Editing a minibinder against a glutathione transferase

The target is a glutathione transferase from Panagrolaimus superbus, possibly one domain of it: MFALQCQDALEAVHPWIVSAIRKESEEKIAEAWNNIAVPKFRDTFGKYFEAQLKKNGSGYLIGDKISWVDFIAASFCDVMVYRGNSSALDEFPLLKTFWKNIYANPKLAAAIEKEHSYSF

The starting binder: SEDFDLEEVAALAIARLARRPPSPEVDRRIVFFYYFRLFAALARARELATGEPPDPAERAFLRRAEERLAEAYADEIEEVLEELRRRRRRRRRR

None of these binders has been made or tested, so every structure and outcome is a prediction.

Problem: Would the binder edits L17K, I30V, Y35F and E58V hurt how it sticks to the target?

Solution: Yes, they are predicted to hurt. On the binder's second helix, F35 lacks tyrosine's hydroxyl and keeps target L10 but loses Q7. The other edited residues keep their partners, while binder E7 loses a hydrogen bond to target Y118. These losses may add up, and the start remains the running best.

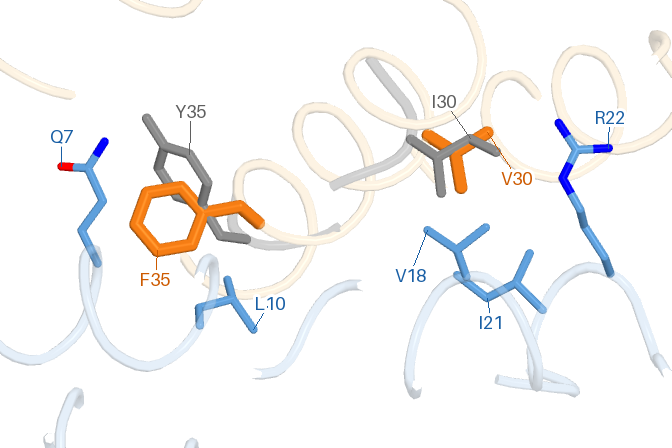
Y35F and I30V near target Q7, L10 and I21, with old side chains gray, new ones orange and target residues blue. Dashes in these pictures mark polar contacts in a single prediction; the text counts only contacts that most of the models share.

Problem: Would E7D, I14R, A49N and E58Q be a gain or a loss for binding?

Solution: A large predicted loss. On the second helix, A49 rests against target F71 and L108, whereas polar N49 turns to K107. On the first, the shorter D7 gives up target Y118. R14 adds a hydrogen bond to the backbone of target F120, but the lost hydrophobic packing may outweigh it.

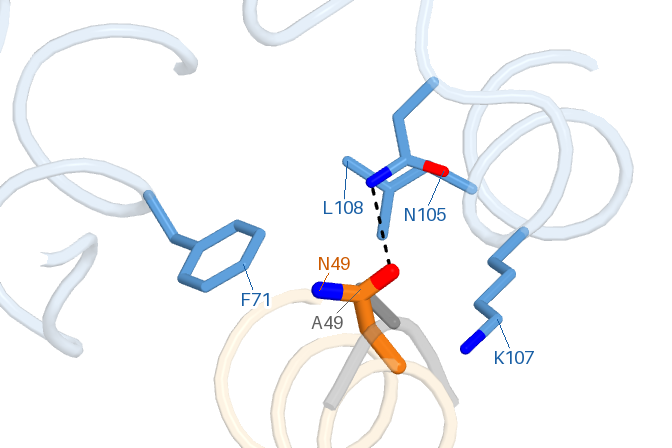
A49N beside target F71, K107 and L108.

Problem: After E7Y, L48V and F61I, does the binder attach better?

Solution: No, it is expected to attach less well. Y7 still lies against target K114 and Y118, but without glutamate's salt bridge and hydrogen bond. On the third helix, the smaller I61 keeps target W68 and loses A3. Either change could contribute.

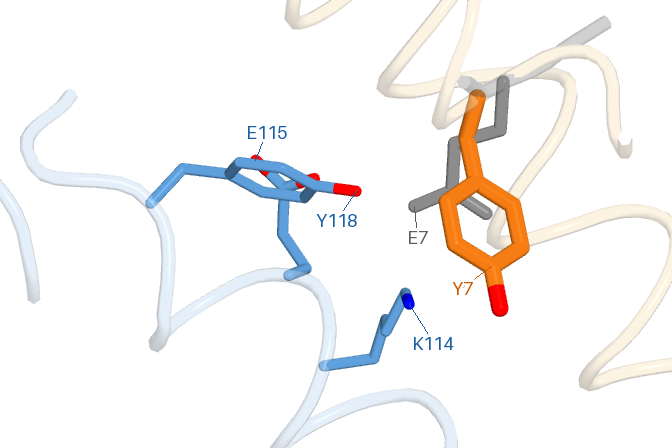
E7Y beside target K114, E115 and Y118.

Problem: Would V26T, V31E and A41N, all on the second helix, hurt binding?

Solution: No, they are predicted to have no real effect. E31 gains a hydrogen bond to target H14, and N41 gains one to the backbone of target A111. However, E31 also approaches the negative charge of target E11, which may offset the benefit.

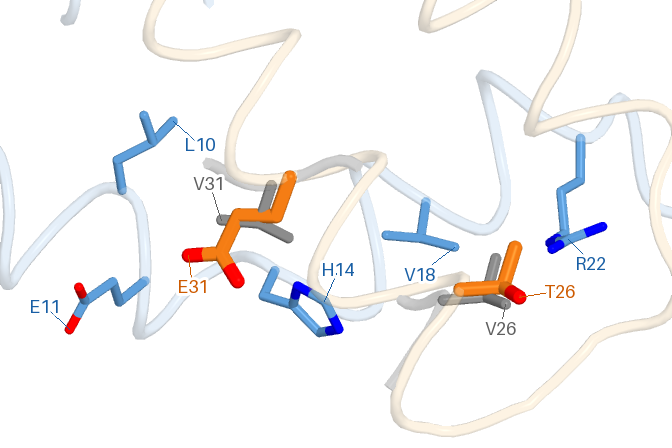
V31E and V26T near target E11, H14 and R22.

Problem: Would S23T, Y35D and L42G be a gain or a loss?

Solution: A predicted gain, and this variant becomes the running best. On the second helix, D35 keeps target L10 and hydrogen-bonds to H14, a natural partner for a carboxylate. G42 surrenders leucine's packing against target F71, I72 and S75, but nearby binder A45 now meets target F71 and L108. Less bulk may let the helix settle differently. T23, in a loop, has no lasting contact. No edit is tried alone, so none can claim the gain.

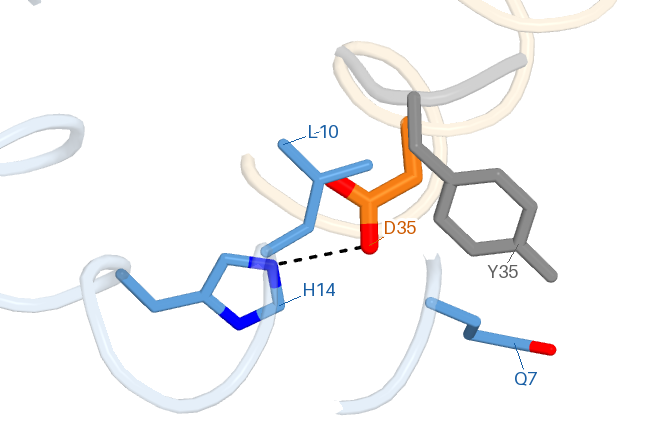
Y35D beside target Q7, L10 and H14.

Problem: After R20E, D35E and A43L, does the binder attach better?

Solution: No, it is modelled to attach about as before. Loop position 20 bonds to target R22 through its backbone, so the bond survives the charge reversal. The longer E35 trades target H14 for Q7 and nears the like-charged E11. L43 adds packing against target W68 and I72, without a net benefit.

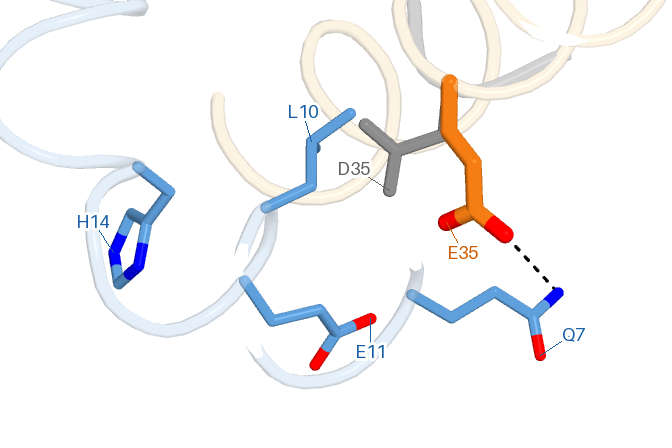
D35E among target Q7, E11 and H14.

Problem: Would P21S, A41P and A45D hurt binding?

Solution: No, the prediction is essentially unchanged. Positions 21 and 41 have little contact to lose, and D45 still meets target F71 and L108. Proline in a helix and charge beside hydrophobic residues are usually costly, and the contacts don't clearly explain this tolerance.

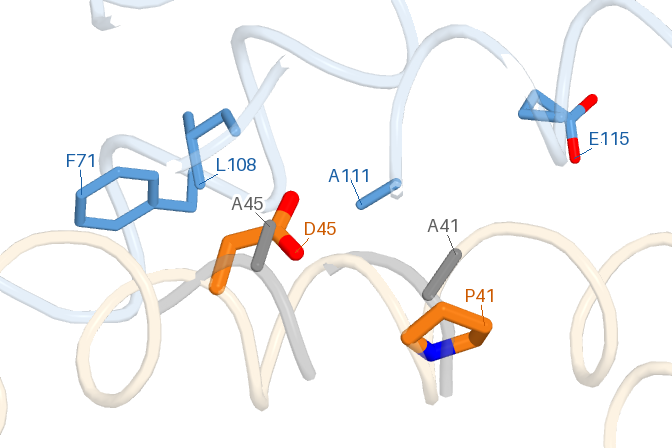
A45D and A41P near target F71, L108 and E115.

Problem: Would E8D, R20Q and F39R be a gain or a loss?

Solution: Neither one, by prediction. On the second helix, R39 keeps target I72 and hydrogen-bonds to Q7 and the backbone of A3. On the first, D8 forms a salt bridge with target K114. These polar bonds may only repay the cost of displacing water.

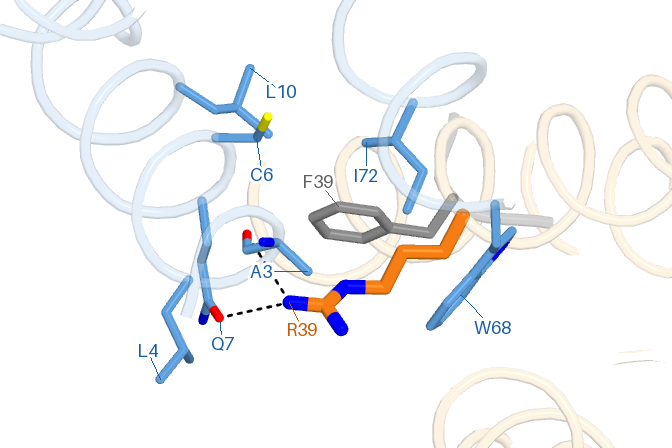
F39R among target A3, Q7, W68 and I72.

Problem: After D35E, L38Q and L48A on the second helix, does the binder attach better?

Solution: No, computed binding is about as before. E35 again switches its hydrogen bond from target H14 to Q7. Polar Q38 loses leucine's close fit against target L10, S75, F76 and V79, while position 48 stays peripheral. Why the lost packing goes unpunished is unclear.

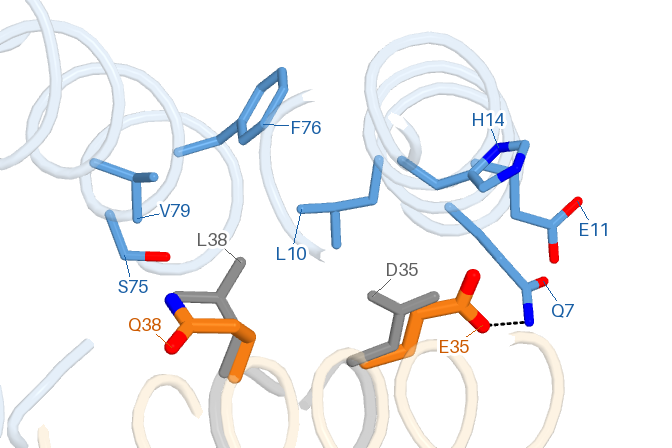
D35E and L38Q near target Q7, L10, H14 and V79.

Problem: Would E8K, P22R and L48T hurt binding?

Solution: No, little effect is expected. The binder's new loop arginine forms a salt bridge with target E24 but also lies against the target's own R22, so attraction and repulsion may cancel. T48 picks up target L108, while binder A45 loses that residue and F71.

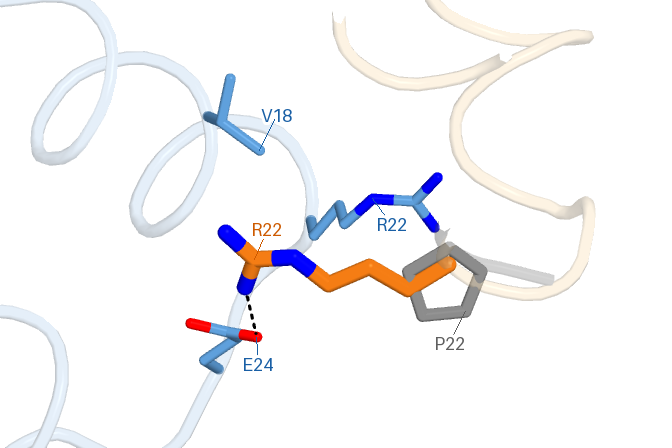
Binder edit P22R beside target R22 and E24.

Problem: Would L6P, R29M, Y34A and L48A be a gain or a loss?

Solution: Neither is predicted. Positions 6 and 29 make no lasting contact. On the second helix, A34 gives up the ring's packing against target I17, I21 and F120. New hydrogen bonds from binder E7 and R44 may compensate.

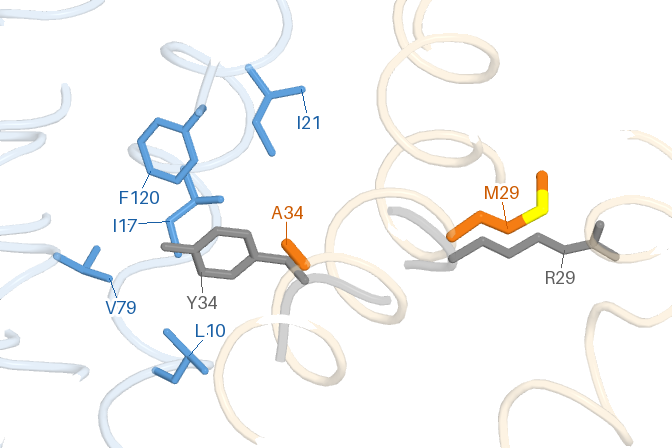
Y34A and R29M, shown with target I17, I21 and F120.

Problem: After F39Y, G42M, L48I and F61I, does the binder attach better?

Solution: No, it is expected to hold about as well. M42 restores the contacts with target F71, I72 and S75 that leucine makes in the start, but binder A45 loses target F71 and L108. These positions, about a helical turn apart, may trade off.

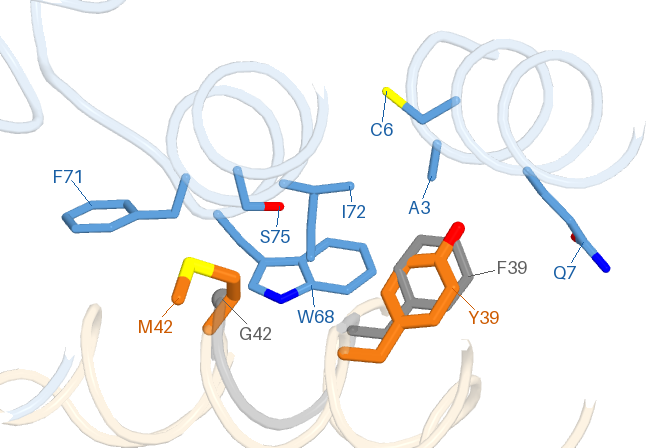
F39Y and G42M near target W68, F71, I72 and S75.

Problem: Would A11S, V31E, A45L and A65Q hurt binding?

Solution: No, they are actually predicted to help, and this variant becomes the running best. On the second helix, L45 keeps target F71 and L108 and reaches Y103, plausibly filling that hydrophobic patch better than alanine. E31 adds target V18 to H14, although the same edit also appears in an earlier neutral variant. S11 keeps target Y118, and Q65 only grazes target Q7. Leucine is an appealing explanation, but its effect is not isolated.

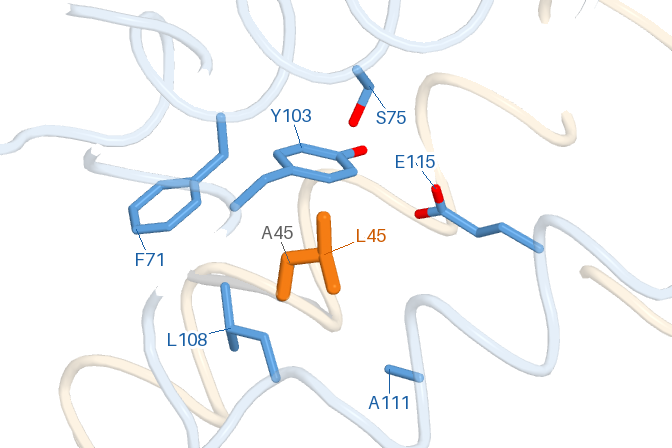
A45L among target F71, Y103 and L108.

Problem: Would D27E, Y34I, L38I and A57I be a gain or a loss?

Solution: A predicted loss. E27 keeps the salt bridge to target R22 but loses V18, and on the third helix I57 slips away from target W68. I34 and I38 retain most of their partners, though isoleucine branches near the backbone and may suit the second helix less well.

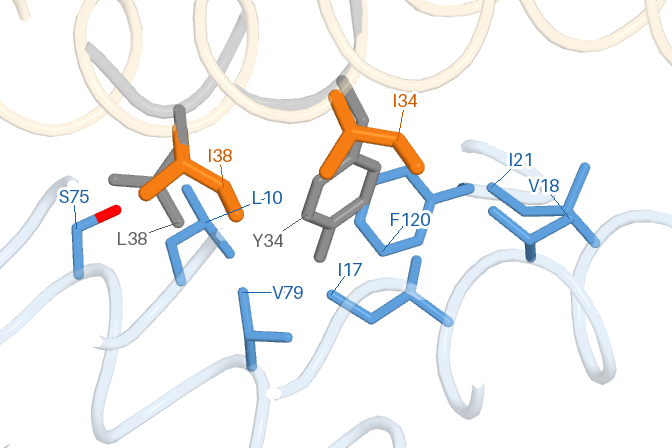
Y34I and L38I near target L10, I17, I21 and S75.

Problem: After L17T, D35S and L45W, does the binder attach better?

Solution: No, it is modelled to attach less well. S35 loses the hydrogen bond to target H14, and T17 remains marginal. W45 extends to target A111, I112 and E115, yet binder L38 and F39 each shed some packing. The big ring may unseat the helix, or the missing bond may be responsible.

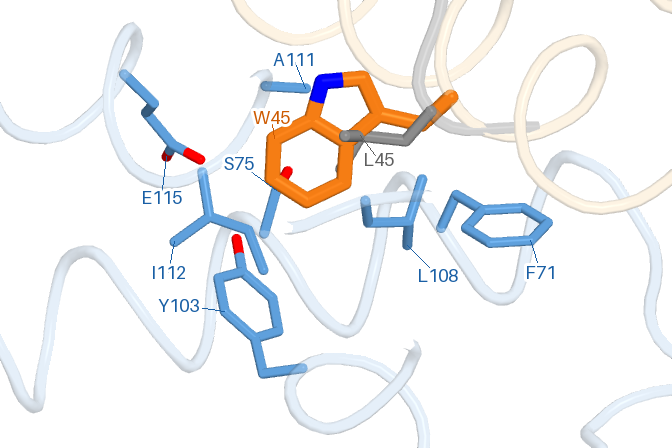
L45W among target F71, Y103, L108 and E115.

Problem: Would D5S, R37M, L48P and A57I hurt binding?

Solution: Yes, they are predicted to hurt. S5, in a loop, loses the salt bridge to target K114. M37 stays against target Y118 but cannot replace arginine's hydrogen bond to the backbone of F120. P48 may also strain the second helix, while I57 keeps target W68 this time.

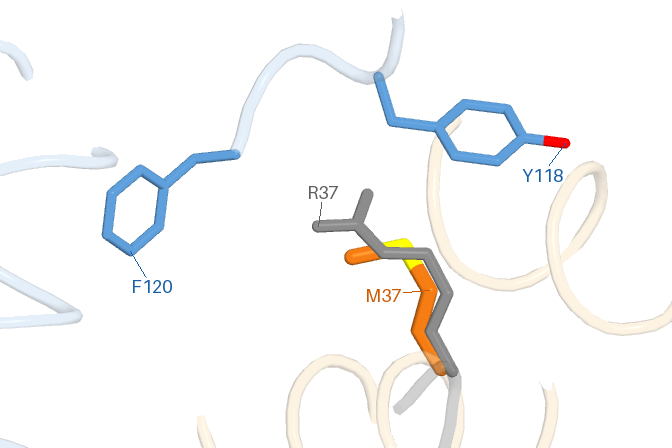
R37M beside target Y118 and F120.

The best design overall carries S23T, Y35D and L42G, followed by A11S, V31E, A45L and A65Q: SEDFDLEEVASLAIARLARRPPTPEVDRRIEFFYDFRLFAAGARLRELATGEPPDPAERAFLRRQEERLAEAYADEIEEVLEELRRRRRRRRRR

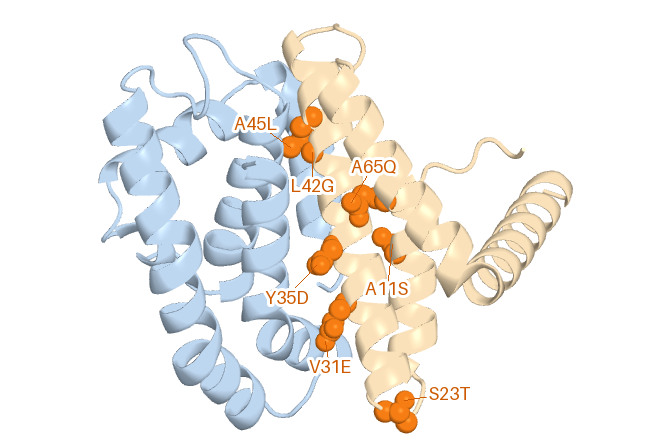
The final complex, with the target pale blue, the binder pale orange and side chains that differ from the start as orange spheres.

The predictions favor a binder whose second helix carries most of the interface. They favor aspartate at 35, bonding to target H14, and a medium hydrophobic side chain such as leucine at 45, against target F71, Y103 and L108. Glutamate is tolerated at 35, and glycine is enough at 42. Binder Y34, L38 and F39 cover further hydrophobic surface, though each is replaced in some variant without a net cost.

Around that core, the favored design pairs binder D5 with target K114, binder D27 with target R22, and binder R37 with the backbone of target F120. It also keeps glutamate at 7, and small residues at 49 and 57 against target F71 and W68. The predictions argue against stripping these polar links, and against asparagine at 49, tryptophan at 45, isoleucine at 57, and phenylalanine or serine at 35. Because every variant combines edits, each of these preferences remains an inference.